The target is CCR4-NOT transcription complex subunit 9.

Target sequence: MLWRYCSVWHHTRKPGALVKTDEQEVINFLLTTEIIPLCLRIMESGSELSKTVATFILQKILLDDTGLAYICQTYERFSHVAMILGKMVLQLSKEPSARLLKHVVRCYLRLSDNPRAREALRQCLPDQLKDTTFNQVLKDDTTTKRWLQQLVKNLQEGQVTDPRGIPLPPQ

Starting nanobody, numbered sequentially along the chain: QLQLVESGGGLVQAGGSMRLSCAASGFIANYDVGWHRQAPGKQRELVAKIRGDSTYYDDSVKGRFTISRDNTKNTVYLQMNSLKVEDTAVYYCAATLSFEGETEEYWGQGTQVTVSS

Structure prediction before any mutation:
């Protein structure tokens, strides 16, 4: 199950990927099969490679608008994801892995796109992502550094939902 | 490091049934898990494999053997029915994970299956 869907996503991210529909179909299937609790369990207790695969799958779910909405729909789902990501950051501070950290950071950045999750992350984002803990492991990873910078910026600034920077009127 | 331990082997009469277990020291849900066997004087051969919800069986065991997984116990099973003397071998569990150009592969120590006529 996870192995097969991971392989599909590997191919769809390459320049030769032909159909976006395949990726959306995989996301819809994963949401209906309750795979998210399985990924979270693997992220907590797997090998480094196994955690990386599970985190990559969670990242792909979060990058989809329906996936983000599903995870952020309830406090229980959001808080479980945030707790597991936080445990992983602590583990990474002791045994670094640039690849795993990259996927963990991307998950946090995507979560910060949801207003309720963003507010919660202002309170619970691990300090290690905001200080110098990961500077050495990320020294040659400009993409993850940029994602971290954007994440911190998102949490420090009140973002309006109108691109003109004015508050939206009541519906 | 994932560790695999096979159990359930032993002596069985032809036509009988036996279930092998492969217990993992951690979650194996991301892994391709296969049963291999090696008969005396022969090369090791893949017997059955489970990848996600998909299964594969060698032609010599189709319809007689069933591979399954219990994720709550981190265990993969091989149910062997209608056993034949030709099924006599050491059975090994193997788990493989490949992602972004890296591969992990783990093997158990094996369990003996002997089918008497």
């Amino acid at each position: 199950m996870l192995w097969r869907y991971c392989s599909v996503w590997h191919h769809t991210r390459k320049p030769g990927a032909l159909v976006k529909t395949d990726e959306q179909e995989v996301i819809n299937f994963l949401l209906t099969t309750e795979i998210i609790p399985l990924c979270l369990r693997i992220m907590e207790s797997g090998s480094e490679l196994s955690k990386t695969v599970a985190t990559f799958i969670l990242q792909k779910i979060l990058l989809d608008d329906t996936g983000l909405a599903y995870i952020c729909q309830t406090y229980e789902r959001f808080s479980h994801v945030a707790m597991i990501l936080g445990k992983m950051v602590l583990q990474l501070s002791k045994e670094p892995s640039a690849r795993l950290l990259k996927h963990v950071v991307r998950c946090y950045l995507r979560l910060s796109d949801n207003p309720r999750a963003r507010e919660a992350l202002r309170q619970c984002l691990p300090d290690q992502l905001k200080d110098t803990t990961f500077n050495q492991v990320l020294k040659d990873d400009t993409t993850t550094k940029r994602w971290l910078q954007q994440l911190v910026k998102n949490l420090q600034e009140g973002q309006v939902t109108d691109p003109r920077g004015i508050p939206l009127p009541p519906q | 490091q994932l560790q695999l331990v096979e159990s359930g082997g032993g002596l069985v009469q032809a036509g009988g049934s036996m279930r092998l277990s492969c217990a993992a020291s951690g979650f194996i849900a991301n892994y391709d898990v296969g049963w291999h066997r090696q008969a005396p004087g022969k090369q090791r051969e893949l017997v059955a494999k489970i990848r996600g919800d998909s299964t594969y069986y060698d032609d010599s065991v189709k319809g007689r053997f069933t591979i399954s997984r219990d994720n709550t116990k981190n265990t993969v099973y091989l149910q062997m029915n209608s056993l034949k003397v030709e099924d006599t071998a050491v059975y090994y569990c193997a788990a493989t994970l490949s992602f972004e150009g890296e591969t992990e592969e783990y093997w158990g120590q094996g369990t003996q299956v002997t089918v008497s006529s």

All structures and binding changes here are computed predictions, not measurements.

## Variant 1

What does the binder swap F99I, in CDR3, do?

It causes a large predicted loss. Phe99 rests against the target's Cys6, Leu49, Thr52, Val53 and Phe56, while the isoleucine variant has no reliable pose. A smaller, branched side chain probably cannot cover this mostly hydrophobic patch.

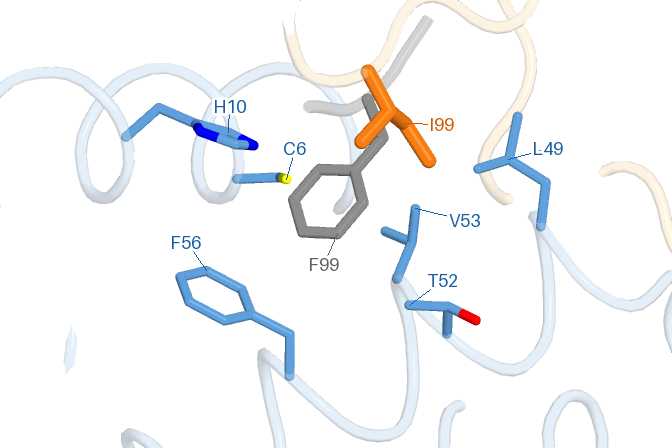
F99I overlaid on the earlier pose near target Leu49, Val53 and Phe56, with the old side chain gray, the new orange and target residues blue. The close-ups each come from a single predicted structure, whose polar contacts are dashed; the text counts only contacts that most of the models share.

## Variant 2

How do the CDR3 swaps L97I, S98K and E102Q fare together?

They are predicted to be tolerated, without improvement, and are not kept. The pose shifts, but Ile97 retains leucine's contacts with target Leu49, Ser50 and Val53. Position 98 makes no lasting contact either way. Gln102 leans on target Leu49, giving up both a salt bridge to target Arg99 and a like-charge approach to Glu48, effects that may cancel.

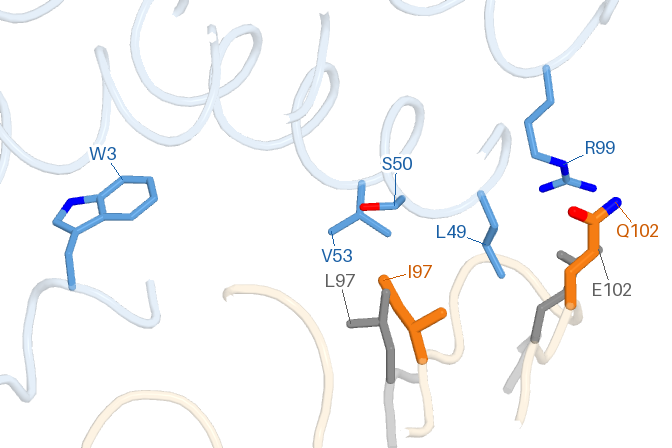
L97I and E102Q with target Leu49, Ser50, Val53 and Arg99.

## Variant 3

What if G52F and S54W in CDR2 accompany F99Q?

The variant is a far poorer predicted binder and cannot be placed with confidence. Binder Gly52 and Ser54 hardly engage the target, so losing the Phe99 ring is the likeliest cause, although the added bulk could also matter.

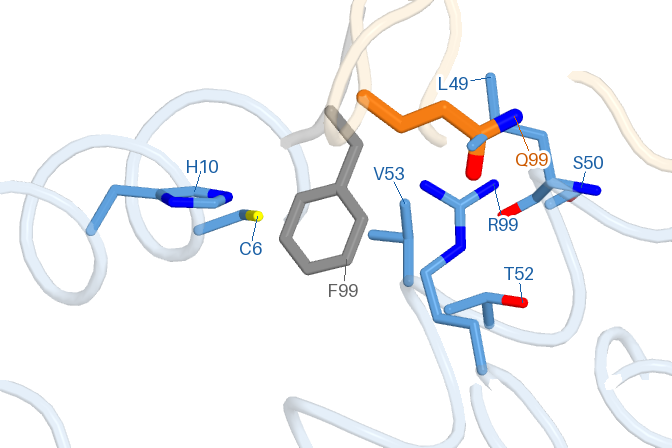
F99Q overlaid on the earlier pose near target Leu49, Thr52 and Val53.

## Variant 4

Does F99A help or hurt?

It is predicted to be severely damaging, and no dependable pose emerges. Alanine's methyl group presumably leaves bare the target surface that the ring covers around Leu49, Val53 and Phe56.

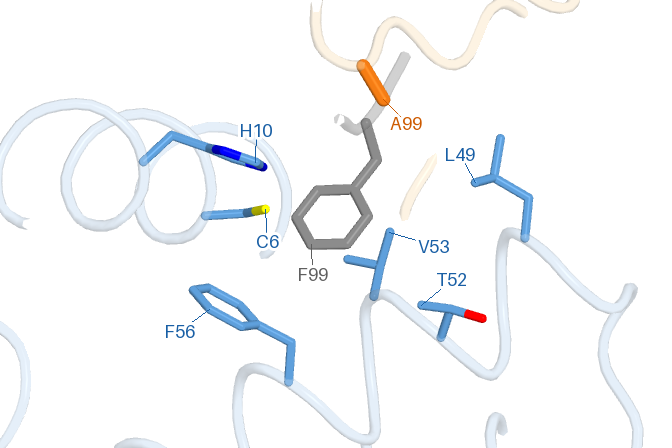
F99A overlaid on the earlier pose near target Leu49, Val53 and Phe56.

## Variant 5

What follows from E104W in CDR3?

A large predicted loss follows, with no convincing placement. Binder Glu104 hydrogen-bonds to target Ser47, in a loop, and lies against Leu49. Tryptophan cannot accept a hydrogen bond as a carboxylate does, and may be too bulky here.

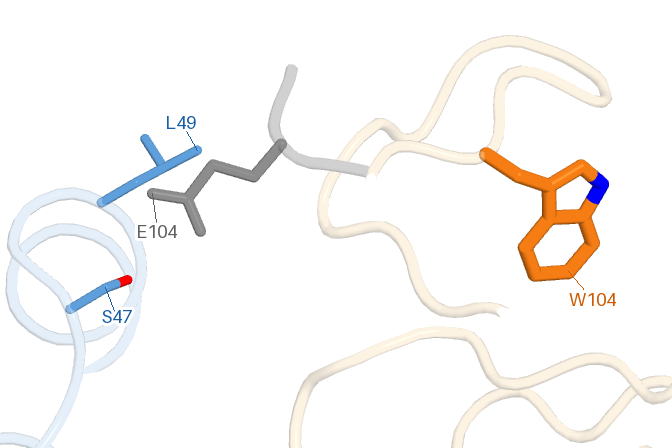
E104W overlaid on the earlier pose near target Ser47 and Leu49.

## Variant 6

How does the binder respond to L97Y?

Predicted binding falls sharply, and the pose becomes uncertain. Leu97 sits on the target's helical Leu49, Ser50 and Val53. Since isoleucine fits too, this spot seems to suit a compact aliphatic group better than a long ring with a polar tip.

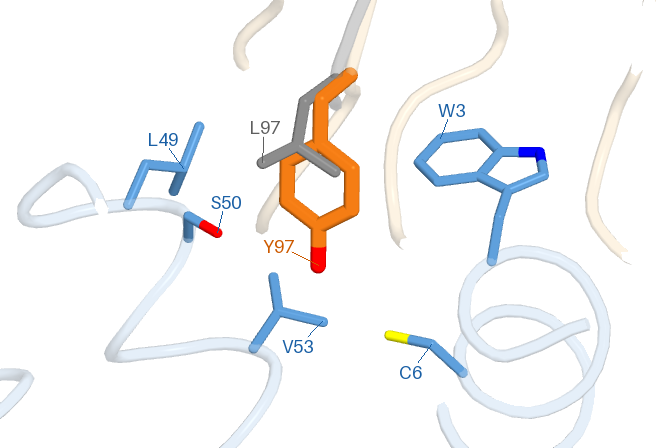
L97Y overlaid on the earlier pose near target Leu49, Ser50 and Val53.

## Variant 7

What is the effect of F27Q in CDR1?

It brings a predicted gain and becomes the working design. Phe27 contacts target Arg41 and Ile42, whereas Gln27 keeps only Ile42. Binder Tyr31 also trades its hydrogen bond to target Ser47 for contact with Ser50. The contacts alone do not explain the gain, though a polar residue may be more comfortable near the arginine.

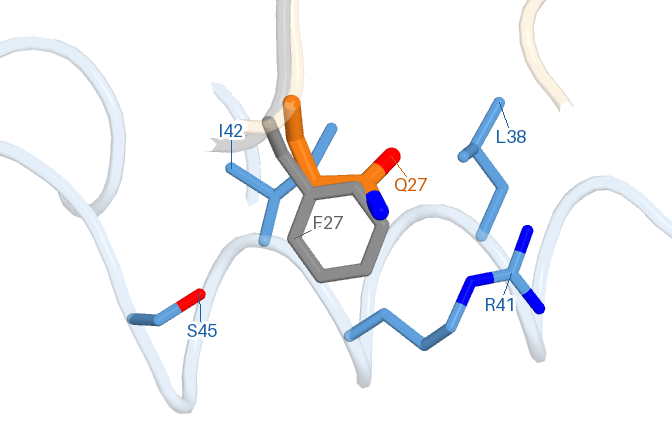
F27Q with target Leu38, Arg41 and Ile42.

## Variant 8

Where does N30L, also in CDR1, lead?

This swap is predicted to be advantageous and is carried forward. Asn30 hydrogen-bonds to the side chain and backbone of target Ser50 and touches Val53. In a shifted pose, Leu30 nestles among target Trp3, Ile42, Val53 and Ala54, and binder Gln27 reaches target Leu38. Burying this nonpolar surface apparently outweighs the lost hydrogen bonds.

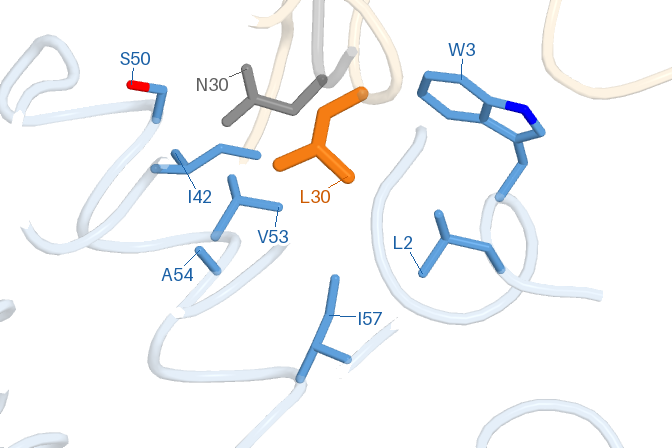
N30L with target Trp3, Ile42, Ser50, Val53 and Ala54.

## Variant 9

How does F99L compare with the working design?

It is a much poorer predicted binder. Leu99 still meets target Leu49, Thr52 and Val53, but exchanges Phe56 for the target's Arg99 as the pose moves. Binder Gln27 also loses target Leu38. Hydrophobicity alone seems insufficient, suggesting that the ring's size and flatness matter.

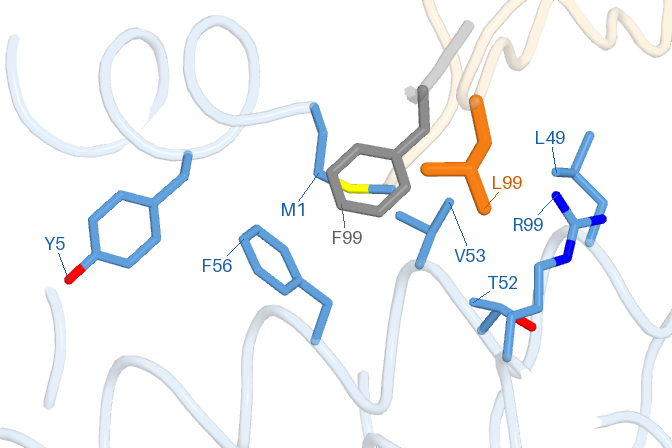
F99L with target Leu49, Thr52, Val53, Phe56 and Arg99.

## Variant 10

What happens with L97K?

The predicted loss is large, and no trustworthy pose remains. Lysine would bring a charge to where leucine covers target Leu49, Ser50 and Val53, and shielding that charge from water is probably costly.

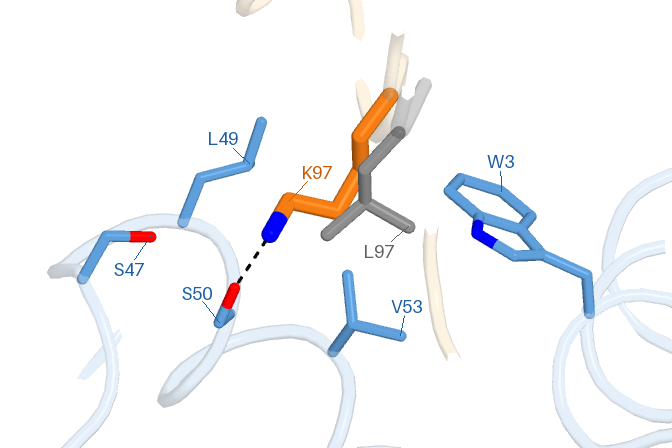
L97K with target Leu49, Ser50 and Val53.

## Variant 11

What do L30M, Y31G and R51P do in combination?

Together they are predicted to be very damaging. The pose shifts, and Met30 keeps target Ile42 and adds Ile57, but loses Trp3, Val53 and Ala54. Gly31 only grazes the target, as the tyrosine does, while Pro51 gives up arginine's contact with target Trp3. Glycine and proline could also disturb the loops, so no single swap can be blamed.

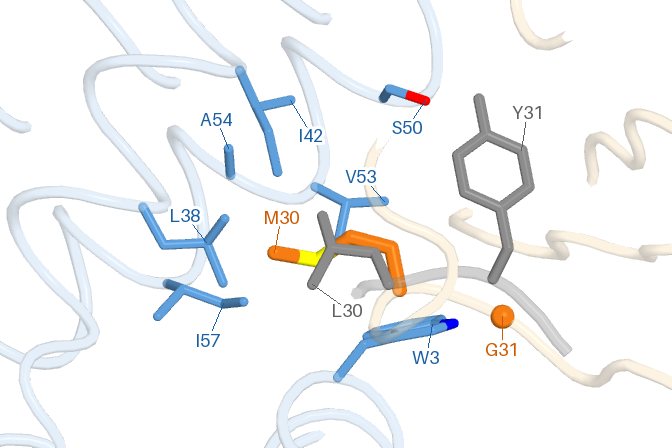
L30M and Y31G with target Trp3, Ile42, Val53 and Ile57.

## Variant 12

Does Y106H, at the end of CDR3, change anything?

Predicted binding stays about level, and the swap is not adopted. Tyr106 merely brushes target Ser47 and His106 makes no consistent contact, which suggests a peripheral position. Binder Gln27 loses target Leu38 at no evident cost.

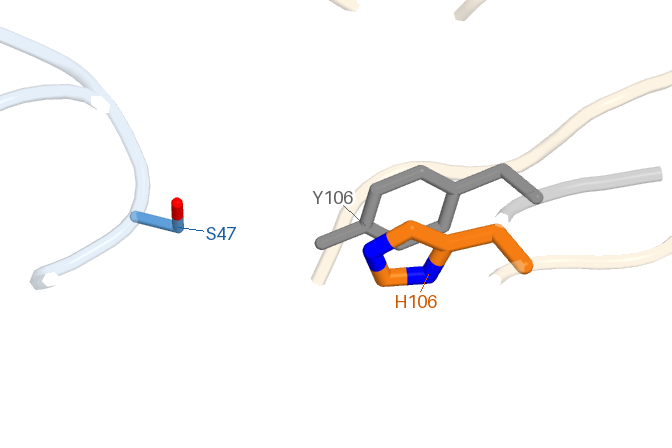
Y106H with target Ser47.

## Variant 13

How does a variant with Q27F, L30S and E104L fare?

It shows a large predicted loss and has no settled pose. Ser30 is probably too small and polar for leucine's patch around target Ile42 and Val53, and the Leu104 side chain cannot hydrogen-bond to target Ser47. Phe27 also reverses an earlier predicted gain. Their separate shares are unknown.

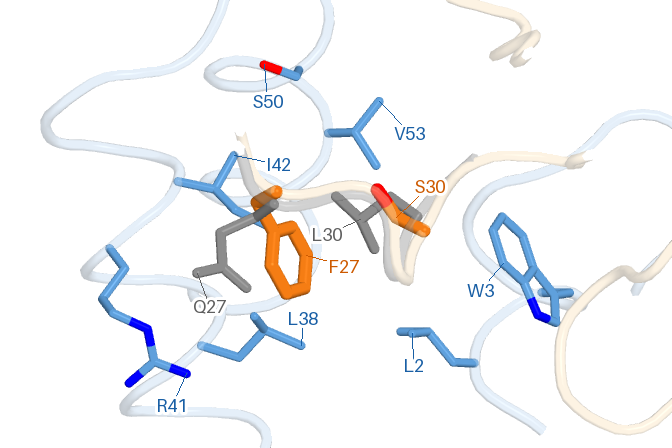
L30S and Q27F overlaid on the earlier pose near target Leu38, Arg41, Ile42 and Val53.

## Variant 14

What comes of combining Q27E, D53G and E102L?

The result is a better predicted binder, and all three swaps enter the working design. Glu27 keeps target Ile42, leaves Leu38 and forms a salt bridge with Arg41. Gly53 drops a faint contact with target Trp3. Leu102 lies against target Leu49 and Arg99, sacrificing a salt bridge to the latter but removing a negative charge near Glu48.

As the pose shifts, binder Glu100 gains a salt bridge and a backbone hydrogen bond with target Arg99, plus a hydrogen bond to His103. Better charge matching is a plausible explanation, though no swap is tested alone here.

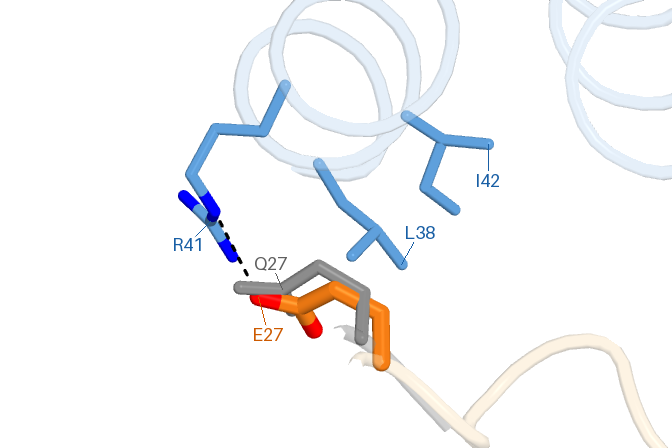
Q27E with target Leu38, Arg41 and Ile42.

## Variant 15

What does R51W do in CDR2?

It is predicted to be tolerated, and the working design stays as it is. Arg51 now only skims target Trp3. Trp51 rests on target Arg4, and binder Phe99 picks up target Met1, but these extra contacts bring no clear benefit.

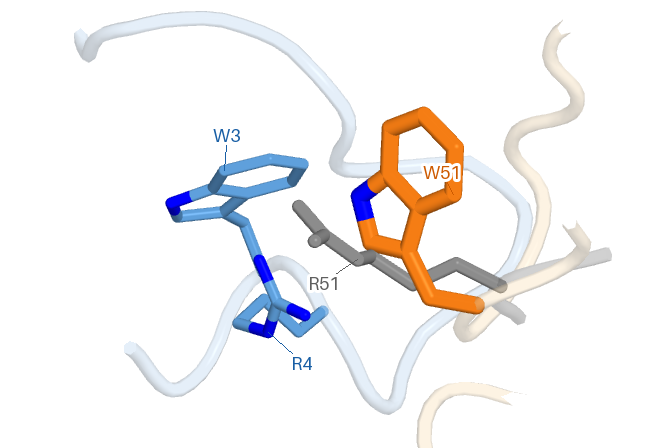
R51W with target Trp3 and Arg4.

## Variant 16

Which way does L30Q move the prediction?

It produces a large predicted loss. Leu30 sits among target Ile42, Val53, Ala54 and Ile57, whereas Gln30 touches Trp3 and hydrogen-bonds to Ser7 in an altered pose. Binder Leu97 and Phe99 find new contacts, but Glu27 loses target Arg41 and Ile42. The amide seems unable to anchor CDR1 on the nonpolar patch.

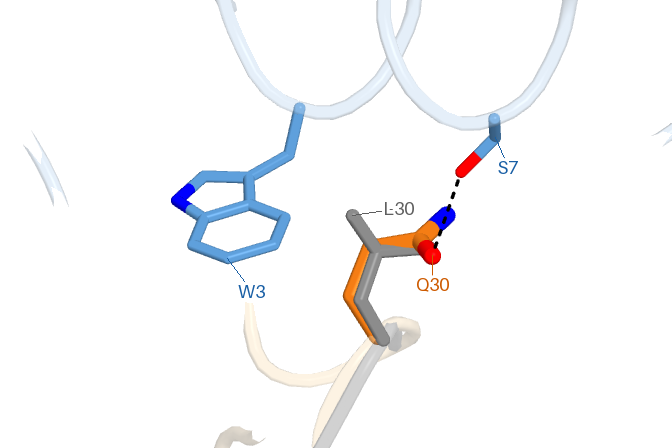
L30Q with target Trp3 and Ser7, the old binder overlaid on the new pose.

## Variant 17

How does E27F turn out?

The variant is a poorer predicted binder. Phe27 contacts target Leu38, Arg41 and Ile42 but cannot form glutamate's salt bridge, and binder Leu30 slips off target Ala54. Pairing with the arginine's charge appears to be worth more than broader packing.

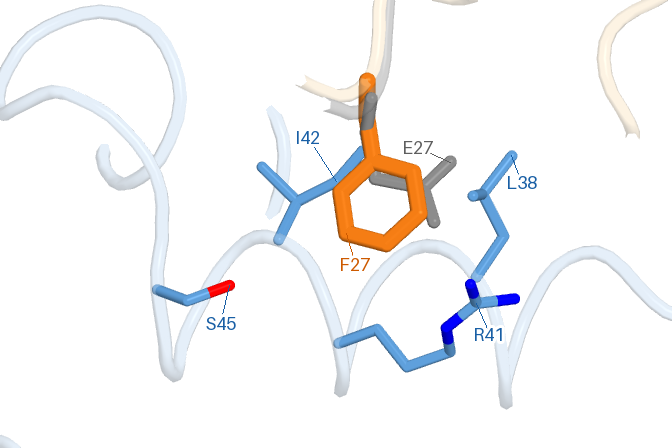
E27F with target Leu38, Arg41 and Ile42.

## Variant 18

What is the joint effect of A29K, D32G and E100S?

They are predicted to be strongly damaging, leaving no reliable pose. Binder Ala29 and Asp32 touch the target only lightly, but Glu100 forms salt bridges with target Arg99 and Lys102 and hydrogen-bonds to His103. Losing that network is a likely cause, though the CDR1 swaps may contribute.

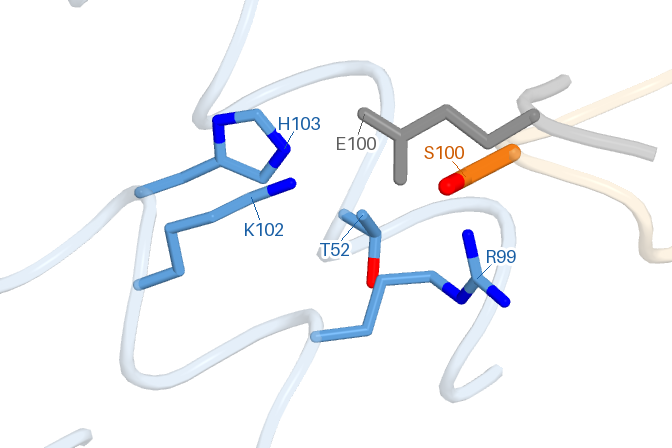
E100S overlaid on the earlier pose near target Arg99, Lys102 and His103.

## What this target wants

The best design is variant 14, which differs from the start by F27E, N30L, D53G and E102L. It is a far better predicted binder than the starting nanobody, and its interface is modelled with moderate confidence.

Final sequence: QLQLVESGGGLVQAGGSMRLSCAASGEIALYDVGWHRQAPGKQRELVAKIRGGSTYYDDSVKGRFTISRDNTKNTVYLQMNSLKVEDTAVYYCAATLSFEGLTEEYWGQGTQVTVSS

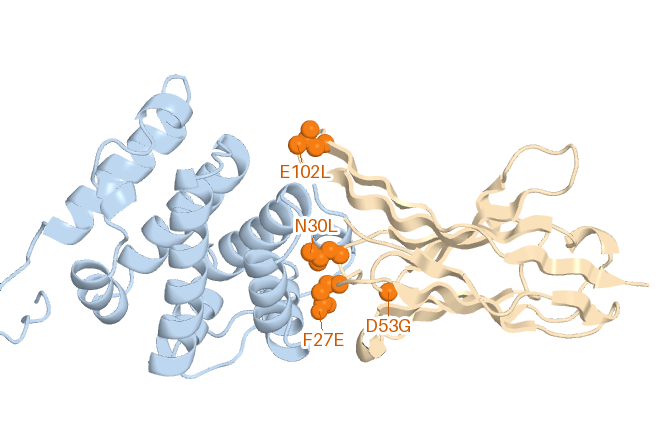
The final complex, with the target pale blue, the binder pale orange and side chains that differ from the start as orange spheres.

The predictions favor a hydrophobic core laid across the target's helices. Binder position 30 suits leucine, against target Ile42, Val53, Ala54 and Ile57. Position 97 suits leucine or isoleucine, over target Leu49, Ser50 and Val53. Position 99 calls for the phenylalanine ring, on target Thr52, Val53 and Phe56.

Around that core, they favor glutamates with specific partners: Glu27 with target Arg41, Glu100 with target Arg99, Lys102 and His103, and Glu104 with target Ser47. An uncharged Leu102 fits near target Leu49 and the acidic Glu48, although the evidence for binder positions 100 and 102 comes only from combined swaps.

The predictions argue against smaller, nonaromatic residues at binder position 99, polar ones at 30, tyrosine or lysine at 97, phenylalanine at 27 and a bulky hydrophobic side chain at 104.